A nanobody against the ATP synthase epsilon chain

The binder covered a surface made mostly of beta strands on the ATP synthase epsilon chain from Actinomycetes. That surface offered a phenylalanine, a leucine and several valines, along with charged glutamate and arginine side chains. Nothing here was measured: every structure and every effect on binding was computed.

The target sequence, possibly one domain of the protein: MAALHVELVSAERQVWAGGASRLSVRTVEGELGVMPGHEPLLAVLADGEVRITATEGESLTAVVSGGFVSVDHDRAVVVAEDVDVQGAAGSASR

The starting nanobody (VHH): QLQLVESGGGLVQAGGSMRLSCAASGFTLSLYVGWHRQAPGKQRELVAKIVLDRTSYDDSVKGRFTISRDNTKNTVYLQMNSLKVEDTAVYYCAAVTLEGVTVYWYWGQGTQVTVSS

Predicted complex (target, then binder):
């Protein structure tokens, strides 16, 4: 299975790292979906949701403030000032 | 040695102005530079930032504060006008660099800004 290596990093810690089939972020230019094979890019993040669909293990949904995303050669790094990890599916049931 | 050094803080009367400076040493300011502040007993909050070619400000400072950078001096500034007592805080400069997939966050030691009424 093709995979994107994703890291989500805040000022305080590495929030998530691993293989993913998809990374979705909100950029100042609009919504962006990144999958394996995506062309290189560097974009400014808007405040909003980051979704990581993991190939193994737990996927992540988080709300981030500010930052940028860098994609190159199936590697994506999301850098944000603050990361508020949303609960797994359980939080949505509230 | 890689560091950010803030300067320019101090005591100012409400309604006054002050300019903070943050110089990077040992690395070049790049994709992200910003100013944060932390008042006693409160969480650190973003004040202003430049990410790539975009600036943004916290709503509480829009129209009063201006972030800028001077690449020839490897320095970022925060011009603060119409200061209010609630602007009292320690102001921290932040920068981010990226080497491959490795993220490096840099924070300054902070500079105190005290606004008296």
């Amino acid at each position: 299975m093709a995979a994107l290596h994703v890291e989500l990093v805040s000022a305080e810690r590495q929030v998530w790292a691993g293989g993913a089939s998809r990374l979705s972020v909100r950029t100042v230019e609009g919504e962006l979906g990144v999958m394996p094979g995506h062309e290189p890019l560097l974009a400014v993040l808007a405040d909003g949701e980051v979704r990581i669909t993991a190939t193994e293990g737990e996927s992540l949904t988080a709300v981030v403030s500010g930052g940028f995303v860098s994609v190159d050669h199936d590697r994506a790094v999301v850098v944000a000032e603050d990361v508020d990890v949303q609960g797994a599916a359980g939080s949505a049931s509230r | 040695q890689l560091q950010l050094v803030e300067s320019g803080g101090g005591l100012v009367q409400a309604g006054g102005s002050m300019r903070l400076s943050c110089a990077a040493s040992g690395f070049t300011l790049s994709l992200y530079v910003g100013w944060h502040r932390q008042a006693p007993g409160k969480q650190r909050e973003l004040v202003a930032k430049i990410v790539l070619d975009r600036t943004s400000y916290d709503d509480s400072v829009k129209g009063r504060f201006t972030i800028s950078r001077d690449n020839t001096k490897n320095t970022v500034y925060l011009q603060m006008n119409s200061l209010k007592v609630e602007d009292t805080a320690v102001y921290y400069c932040a920068a981010v660099t990226l080497e491959g997939v490795t993220v490096y966050w840099y924070w300054g030691q902070g500079t105190q800004v005290t606004v008296s009424s």

Residues were numbered sequentially along each chain, not by an antibody scheme. A script chose the changes, and each mutant was built on and compared with the best design so far, called the incumbent.

The first mutant changed binder leucine 31 to asparagine in CDR1, where the leucine lay against target Leu42 and Phe68. The change raised predicted affinity, and this mutant became the incumbent. Asn31 kept both neighbours, while binder Lys49 gained a salt bridge to target Glu81. The benefit may have come from a small shift in how the binder sat, since the local contacts did not explain it.

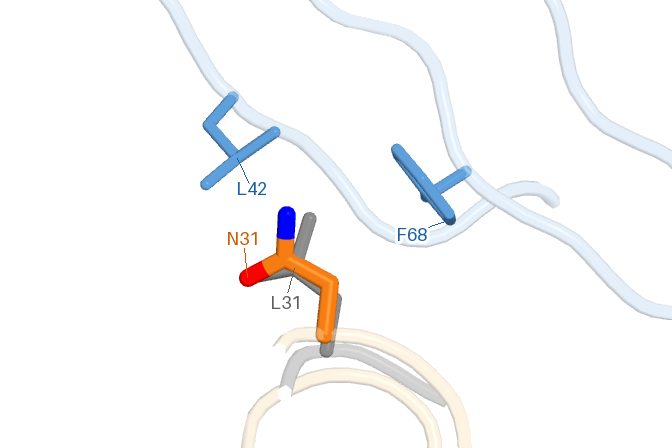
Binder leucine 31 (gray) to asparagine (orange), with target Leu42 and Phe68 in blue. In every panel, a dashed line is a polar contact in that particular model; some don't hold up in repeat predictions, and the text doesn't count them.

In CDR3, binder tryptophan 105 was changed to phenylalanine. The tryptophan had touched target Ser10, Ala11 and Val79 and hydrogen-bonded to the Ser10 backbone. The predicted effect on binding was strongly negative, and the incumbent stayed. The mutant could not be placed reliably on the target. Phenylalanine is smaller and lacks the indole NH, which may have mattered with the loop as it then stood.

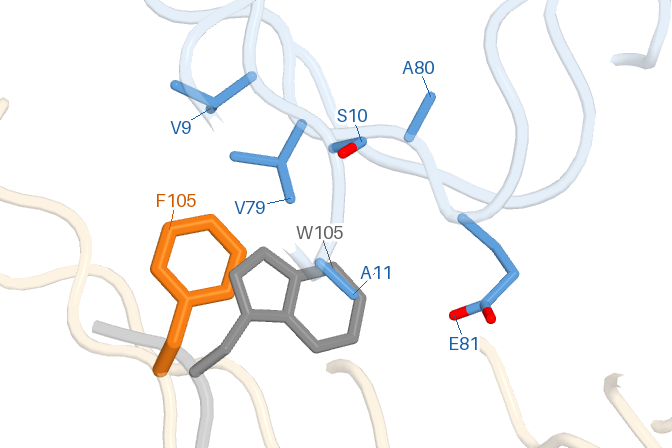
Binder tryptophan 105 to phenylalanine, with target Ser10, Ala11 and Val79.

Binder valine 96, a CDR3 residue resting on target Phe68 and Val79, was changed to serine. On this prediction, the change weakened binding, so it was dropped. Serine only grazed those residues, although binder Lys49 now reached target Gly66 and binder Leu98 reached target Val77. A small polar side chain probably covered this hydrophobic patch less well.

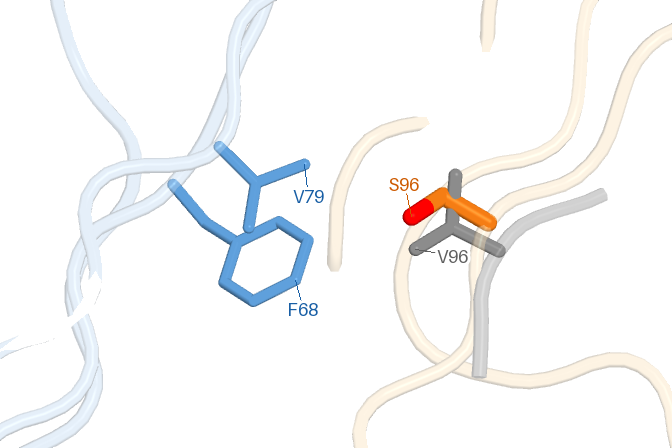
Binder valine 96 to serine, with target Phe68 and Val79.

The next mutant changed binder tyrosine 32 to isoleucine in CDR1. The tyrosine had leaned on target Glu81 and hydrogen-bonded to it. This lowered predicted affinity sharply, and tyrosine was kept. No dependable complex emerged. Isoleucine has neither the reach nor the hydroxyl to engage the glutamate, a likely reason for the loss.

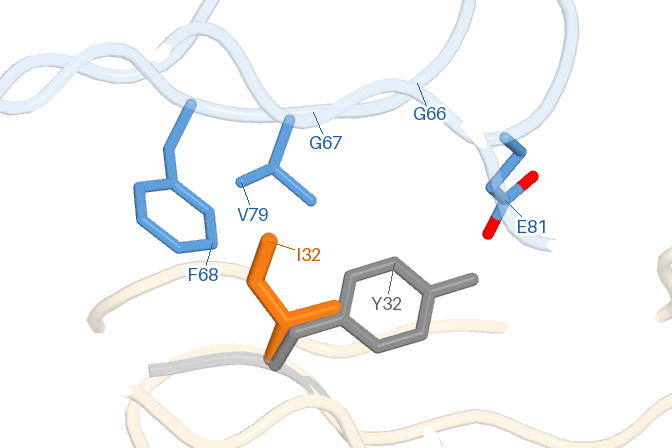
Binder tyrosine 32 to isoleucine, overlaid on the incumbent's pose, with target Phe68 and Glu81.

One mutant combined binder asparagine 31 to glycine, tyrosine 32 to phenylalanine and, in CDR2, arginine 54 to tyrosine. Asn31 had touched target Leu42 and Phe68, Tyr32 had bonded to target Glu81, and Arg54 had met target Val28 and formed a salt bridge with Glu29. The computed effect was strongly negative, and all were discarded. The binder's placement was uncertain. Removing the partners of both glutamates could have contributed, but no single change could be blamed.

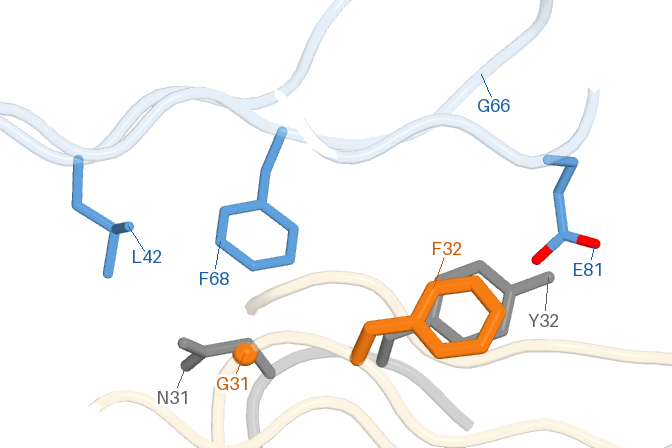
Binder tyrosine 32 to phenylalanine and asparagine 31 to glycine, with target Leu42, Phe68 and Glu81.

Within CDR3, binder leucine 98 to tryptophan, valine 101 to tryptophan and tryptophan 105 to tyrosine came together. The old residues had touched, respectively, target Phe68, target Arg75 and Val77, and target Ser10, Ala11 and Val79. As modelled, the combination made binding far weaker, and the incumbent held. There was no trustworthy pose to inspect. The added indole rings may have crowded the sheet, though their effect could not be separated from that of losing Trp105.

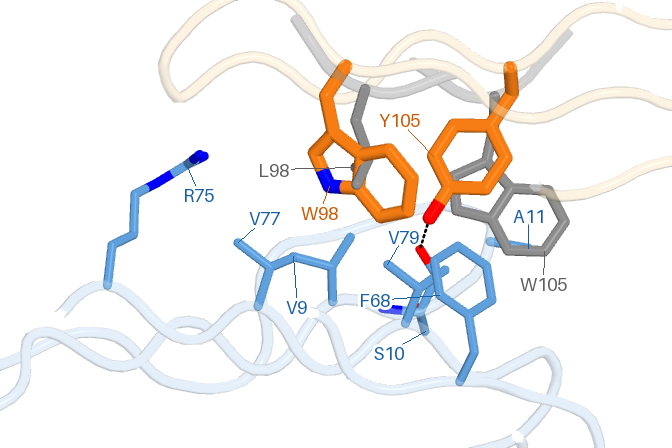
Binder tryptophan 105 to tyrosine and leucine 98 to tryptophan, with target Ser10, Phe68 and Val79.

Next came binder asparagine 31 to serine, arginine 54 to leucine and valine 101 to threonine. On the target, the asparagine had contacted Leu42 and Phe68, the arginine Val28 and Glu29, and the valine Arg75 and Val77. Together they lowered expected affinity greatly and were not kept. Ser31 retained only target Phe68, Thr101 retained only target Arg75, and Leu54 merely brushed target Val28 and Val44, with no salt bridge. Thinner contact across all three loops probably added up.

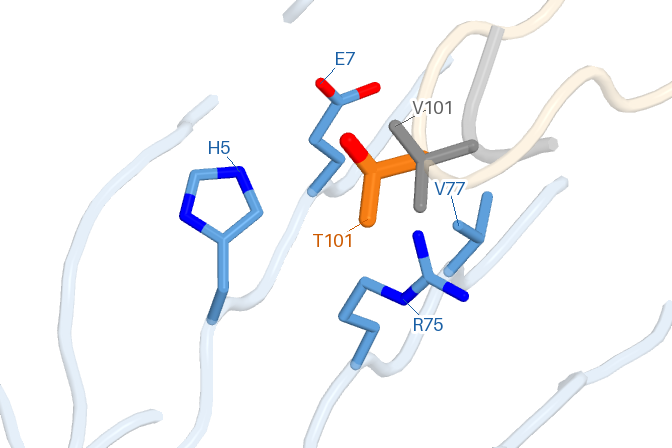
Binder valine 101 to threonine, with target Arg75 and Val77.

Binder tryptophan 105, which lay over target Ser10, Ala11 and Val79, was changed to valine. The modelled effect on binding was strongly negative, so tryptophan stayed. The prediction did not settle on a credible complex. A short, branched side chain probably could not span the surface that the ring had covered.

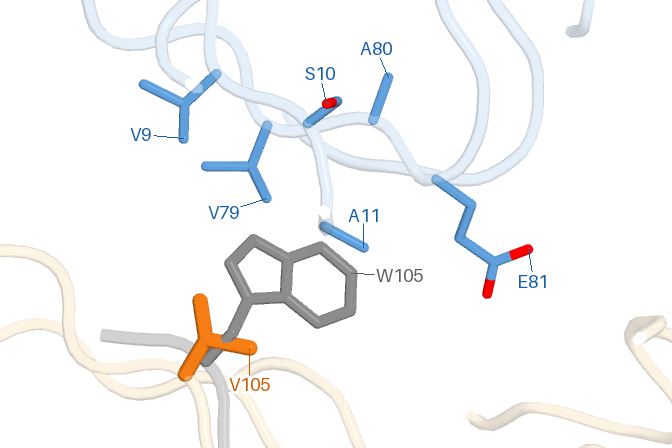
Binder tryptophan 105 to valine, overlaid on the incumbent's pose, with target Ser10, Ala11 and Val79.

Another mutant carried binder tyrosine 32 to tryptophan, valine 103 to alanine and tryptophan 105 to phenylalanine. Tyr32 had bonded to target Glu81, Val103 in CDR3 had sat on target Val9 and Val79, and Trp105 had bonded to target Ser10. On this prediction, binding became much weaker, and the set was dropped. Trp32 touched target Phe68 instead of Glu81, Ala103 traded its packing for a backbone hydrogen bond to target Glu7, and Phe105 kept the tryptophan's neighbours without its hydrogen bond. Target Val77 passed from binder Val101 to Leu98. Lost polar bonds and lost valine packing were both plausible causes.

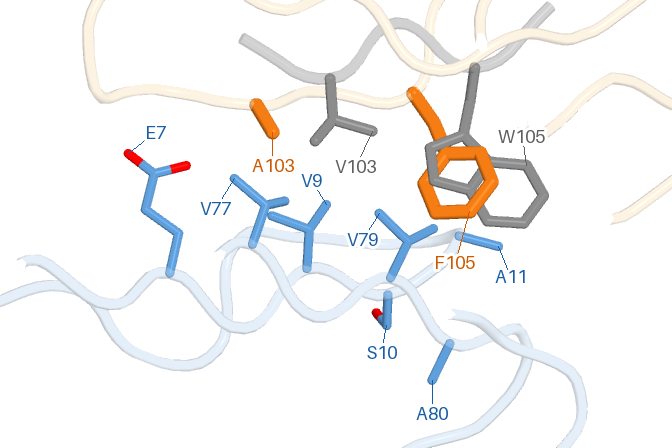
Binder tryptophan 105 to phenylalanine and valine 103 to alanine, with target Glu7, Val9, Ser10 and Val79.

Binder tyrosine 32, the hydrogen-bond partner of target Glu81, was then changed to asparagine. This cut predicted affinity steeply, and the incumbent remained. The mutant had no well-defined position on the target. Asparagine can donate a hydrogen bond but is much shorter, suggesting that polarity without tyrosine's reach was insufficient.

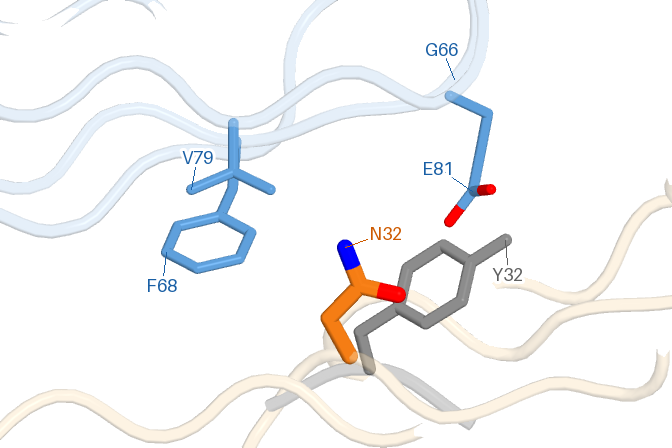
Binder tyrosine 32 to asparagine, with target Phe68 and Glu81.

Binder valine 103, seated against target Val9 and Val79, was changed to methionine. The expected effect on binding was strongly negative, and valine was retained. New contacts could not be read with confidence. Both residues are hydrophobic, so the longer, more flexible methionine may simply have fitted poorly.

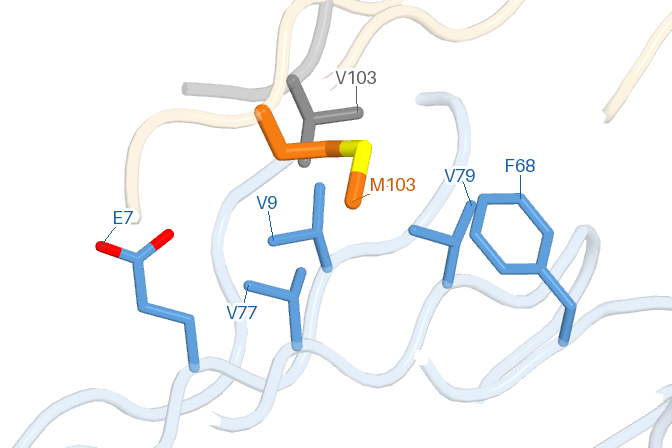
Binder valine 103 to methionine, with target Val9, Val77 and Val79.

The following mutant changed binder tryptophan 105 to glycine, at the contact with target Ser10, Ala11 and Val79. By this calculation, binding was far weaker, and the change was set aside. No reliable binding mode appeared. Removing the side chain presumably left that patch uncovered and may also have loosened the loop.

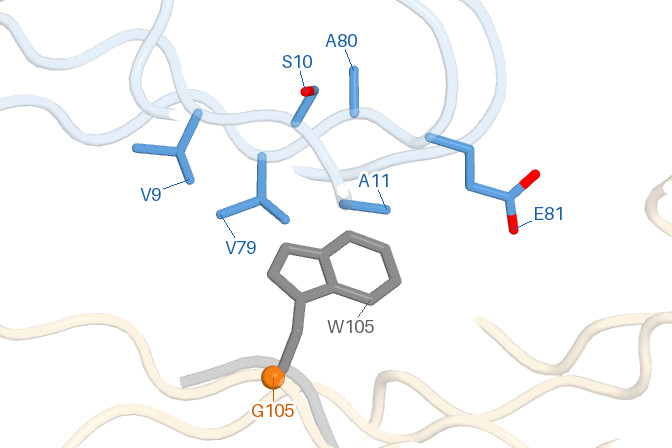
Binder tryptophan 105 to glycine, overlaid on the incumbent's pose, with target Ser10, Ala11 and Val79.

Binder arginine 54 to leucine was then tried alone. The arginine had touched target Val28 and paired with Glu29. The change lowered computed affinity and was not carried forward. Leucine rested on target Val44 instead, which apparently did not repay the lost salt bridge. The drop was smaller than when positions 31 and 101 changed with it, suggesting that those changes had added a cost.

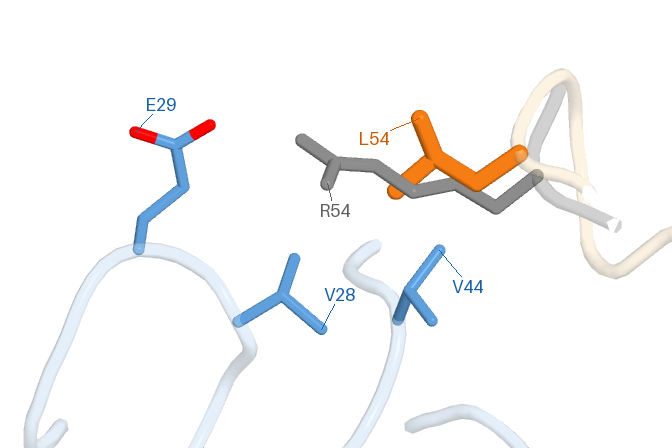
Binder arginine 54 to leucine, with target Val28, Glu29 and Val44.

In CDR2, binder lysine 49, which formed the salt bridge to target Glu81, was changed to asparagine. The predicted effect was strongly negative, and lysine stayed. The complex was too uncertain to interpret. A short, neutral amide cannot make that ion pair, so the result fitted the idea that Glu81 was an important anchor.

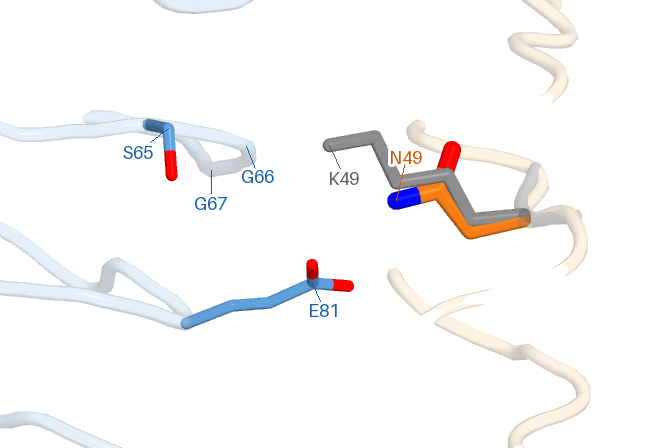
Binder lysine 49 to asparagine, overlaid on the incumbent's pose, with target Gly66 and Glu81.

A CDR3 mutant combined binder glycine 100 to proline, threonine 102 to serine and tryptophan 105 to phenylalanine. Gly100 and Thr102 had made no consistent contact, while Trp105 had covered target Ser10, Ala11 and Val79 and bonded to the Ser10 backbone. On this prediction, binding became far stronger, and the mutant took over as incumbent.

Binder Pro100 and Leu98 gained backbone hydrogen bonds to target Arg75, and Ser102 lightly touched target Glu7. Phe105 lost the hydrogen bond but extended its packing to target Ala80 and Glu81, and binder Lys49 also pressed against Glu81. Binder Val101 stopped packing against target Arg75 and Val77, and binder Val103 left target Val79. Proline may have stiffened the loop in a shape suited to backbone bonding, though no mutant isolated it. Since phenylalanine alone had been strongly unfavorable, its value seemed to depend on the accompanying changes.

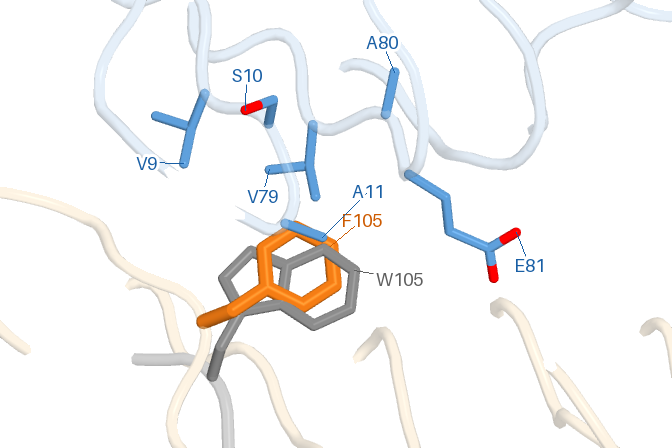
Binder tryptophan 105 to phenylalanine, with target Ser10, Ala11, Val79, Ala80 and Glu81.

On that background came binder valine 101 to aspartate, valine 103 to methionine and phenylalanine 105 to arginine. Val101 had made a backbone hydrogen bond to target Arg75. Val103 had made one to target Glu7 while touching Val9 and Val77, and Phe105 had covered target Ser10, Ala11 and Val79 through Glu81. The changes lowered modelled affinity greatly and were discarded. Asp101 and Met103 made no lasting contact, while Arg105 touched target Ala11 and formed a salt bridge with Glu81. Binder Tyr104 reached target Val9, but binder Leu98 lost its bond to Arg75 and Lys49 its packing against Glu81. The new ion pair apparently could not offset a loop that had lost much of its hold on the strands.

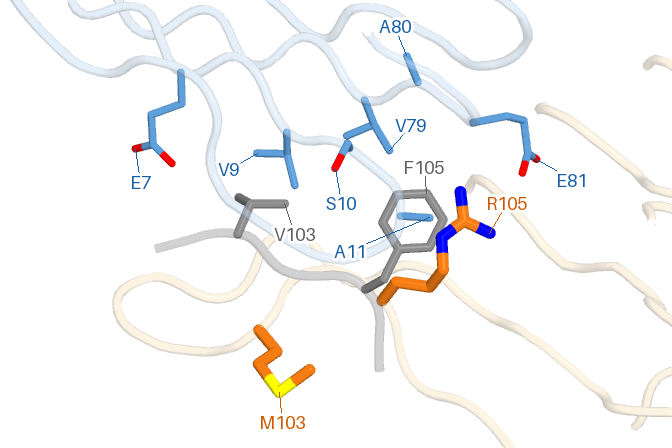
Binder phenylalanine 105 to arginine and valine 103 to methionine, with target Glu7, Val9, Ala11 and Glu81.

Binder asparagine 31 to leucine, leucine 98 to isoleucine and proline 100 to glycine were made together. Asn31 had touched target Leu42 and Phe68, Leu98 had lain on target Phe68 and Val77, and both Leu98 and Pro100 had made backbone hydrogen bonds to target Arg75. The computed effect on binding was strongly negative, and the incumbent stood. No convincing pose was found. The result was consistent with proline supporting the loop, but the return to Leu31 or isoleucine's different branching could also have contributed.

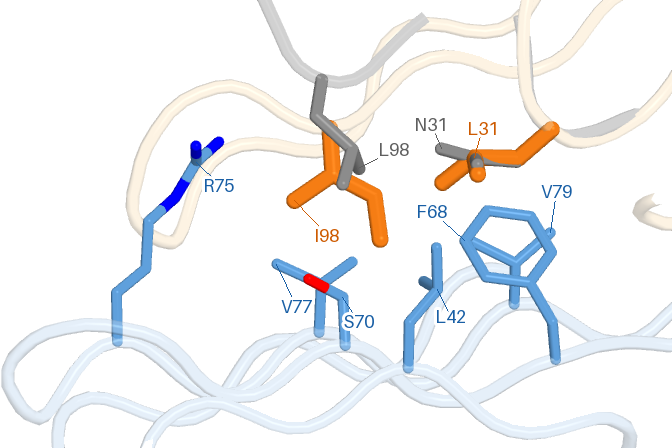
Binder leucine 98 to isoleucine and asparagine 31 to leucine, overlaid on the incumbent's pose, with target Leu42, Phe68, Arg75 and Val77.

The best design overall carried leucine 31 to asparagine, glycine 100 to proline, threonine 102 to serine and tryptophan 105 to phenylalanine. It was predicted to bind far better than the start, with moderate confidence in its modelled interface.

Its sequence: QLQLVESGGGLVQAGGSMRLSCAASGFTLSNYVGWHRQAPGKQRELVAKIVLDRTSYDDSVKGRFTISRDNTKNTVYLQMNSLKVEDTAVYYCAAVTLEPVSVYFYWGQGTQVTVSS

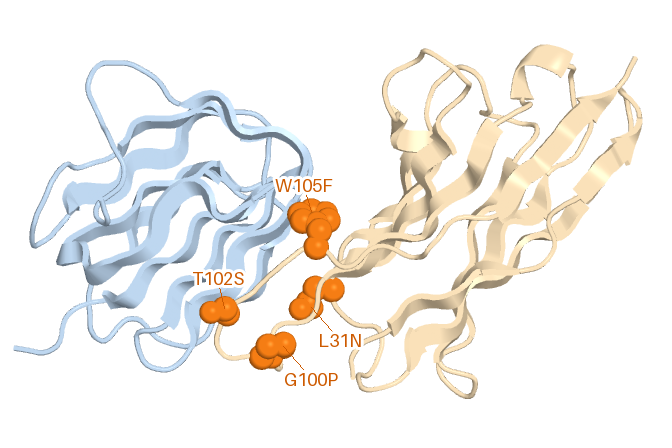
The final complex, with the target in pale blue, the binder in pale orange and side chains that differed from the start as orange spheres.

The predictions favored a binder that covered the target's hydrophobic strands with well-fitted aliphatic side chains. Binder Val51, Leu52, Val96 and Leu98 gathered around target Phe68, Leu52 also covered target Leu42 through Val44, and binder Val103 met target Val9 and Val77. At binder position 31, asparagine was preferred to leucine. Target Glu81 was best served by a long hydrogen-bond donor and a positive charge, supplied by binder Tyr32 and Lys49. Arginine was preferred to leucine at binder position 54, although in the final model it lay against target Val44 without the earlier salt bridge.

In CDR3, the predictions favored backbone hydrogen bonds to target Arg75 and Glu7 and an aromatic ring at binder position 105: tryptophan in the original loop or, better, phenylalanine together with Pro100 and Ser102. They argued against replacing binder Tyr32 or Lys49, placing serine at 96 or methionine at 103, giving up the ring at 105, and adopting Phe105 without the loop changes that accompanied it.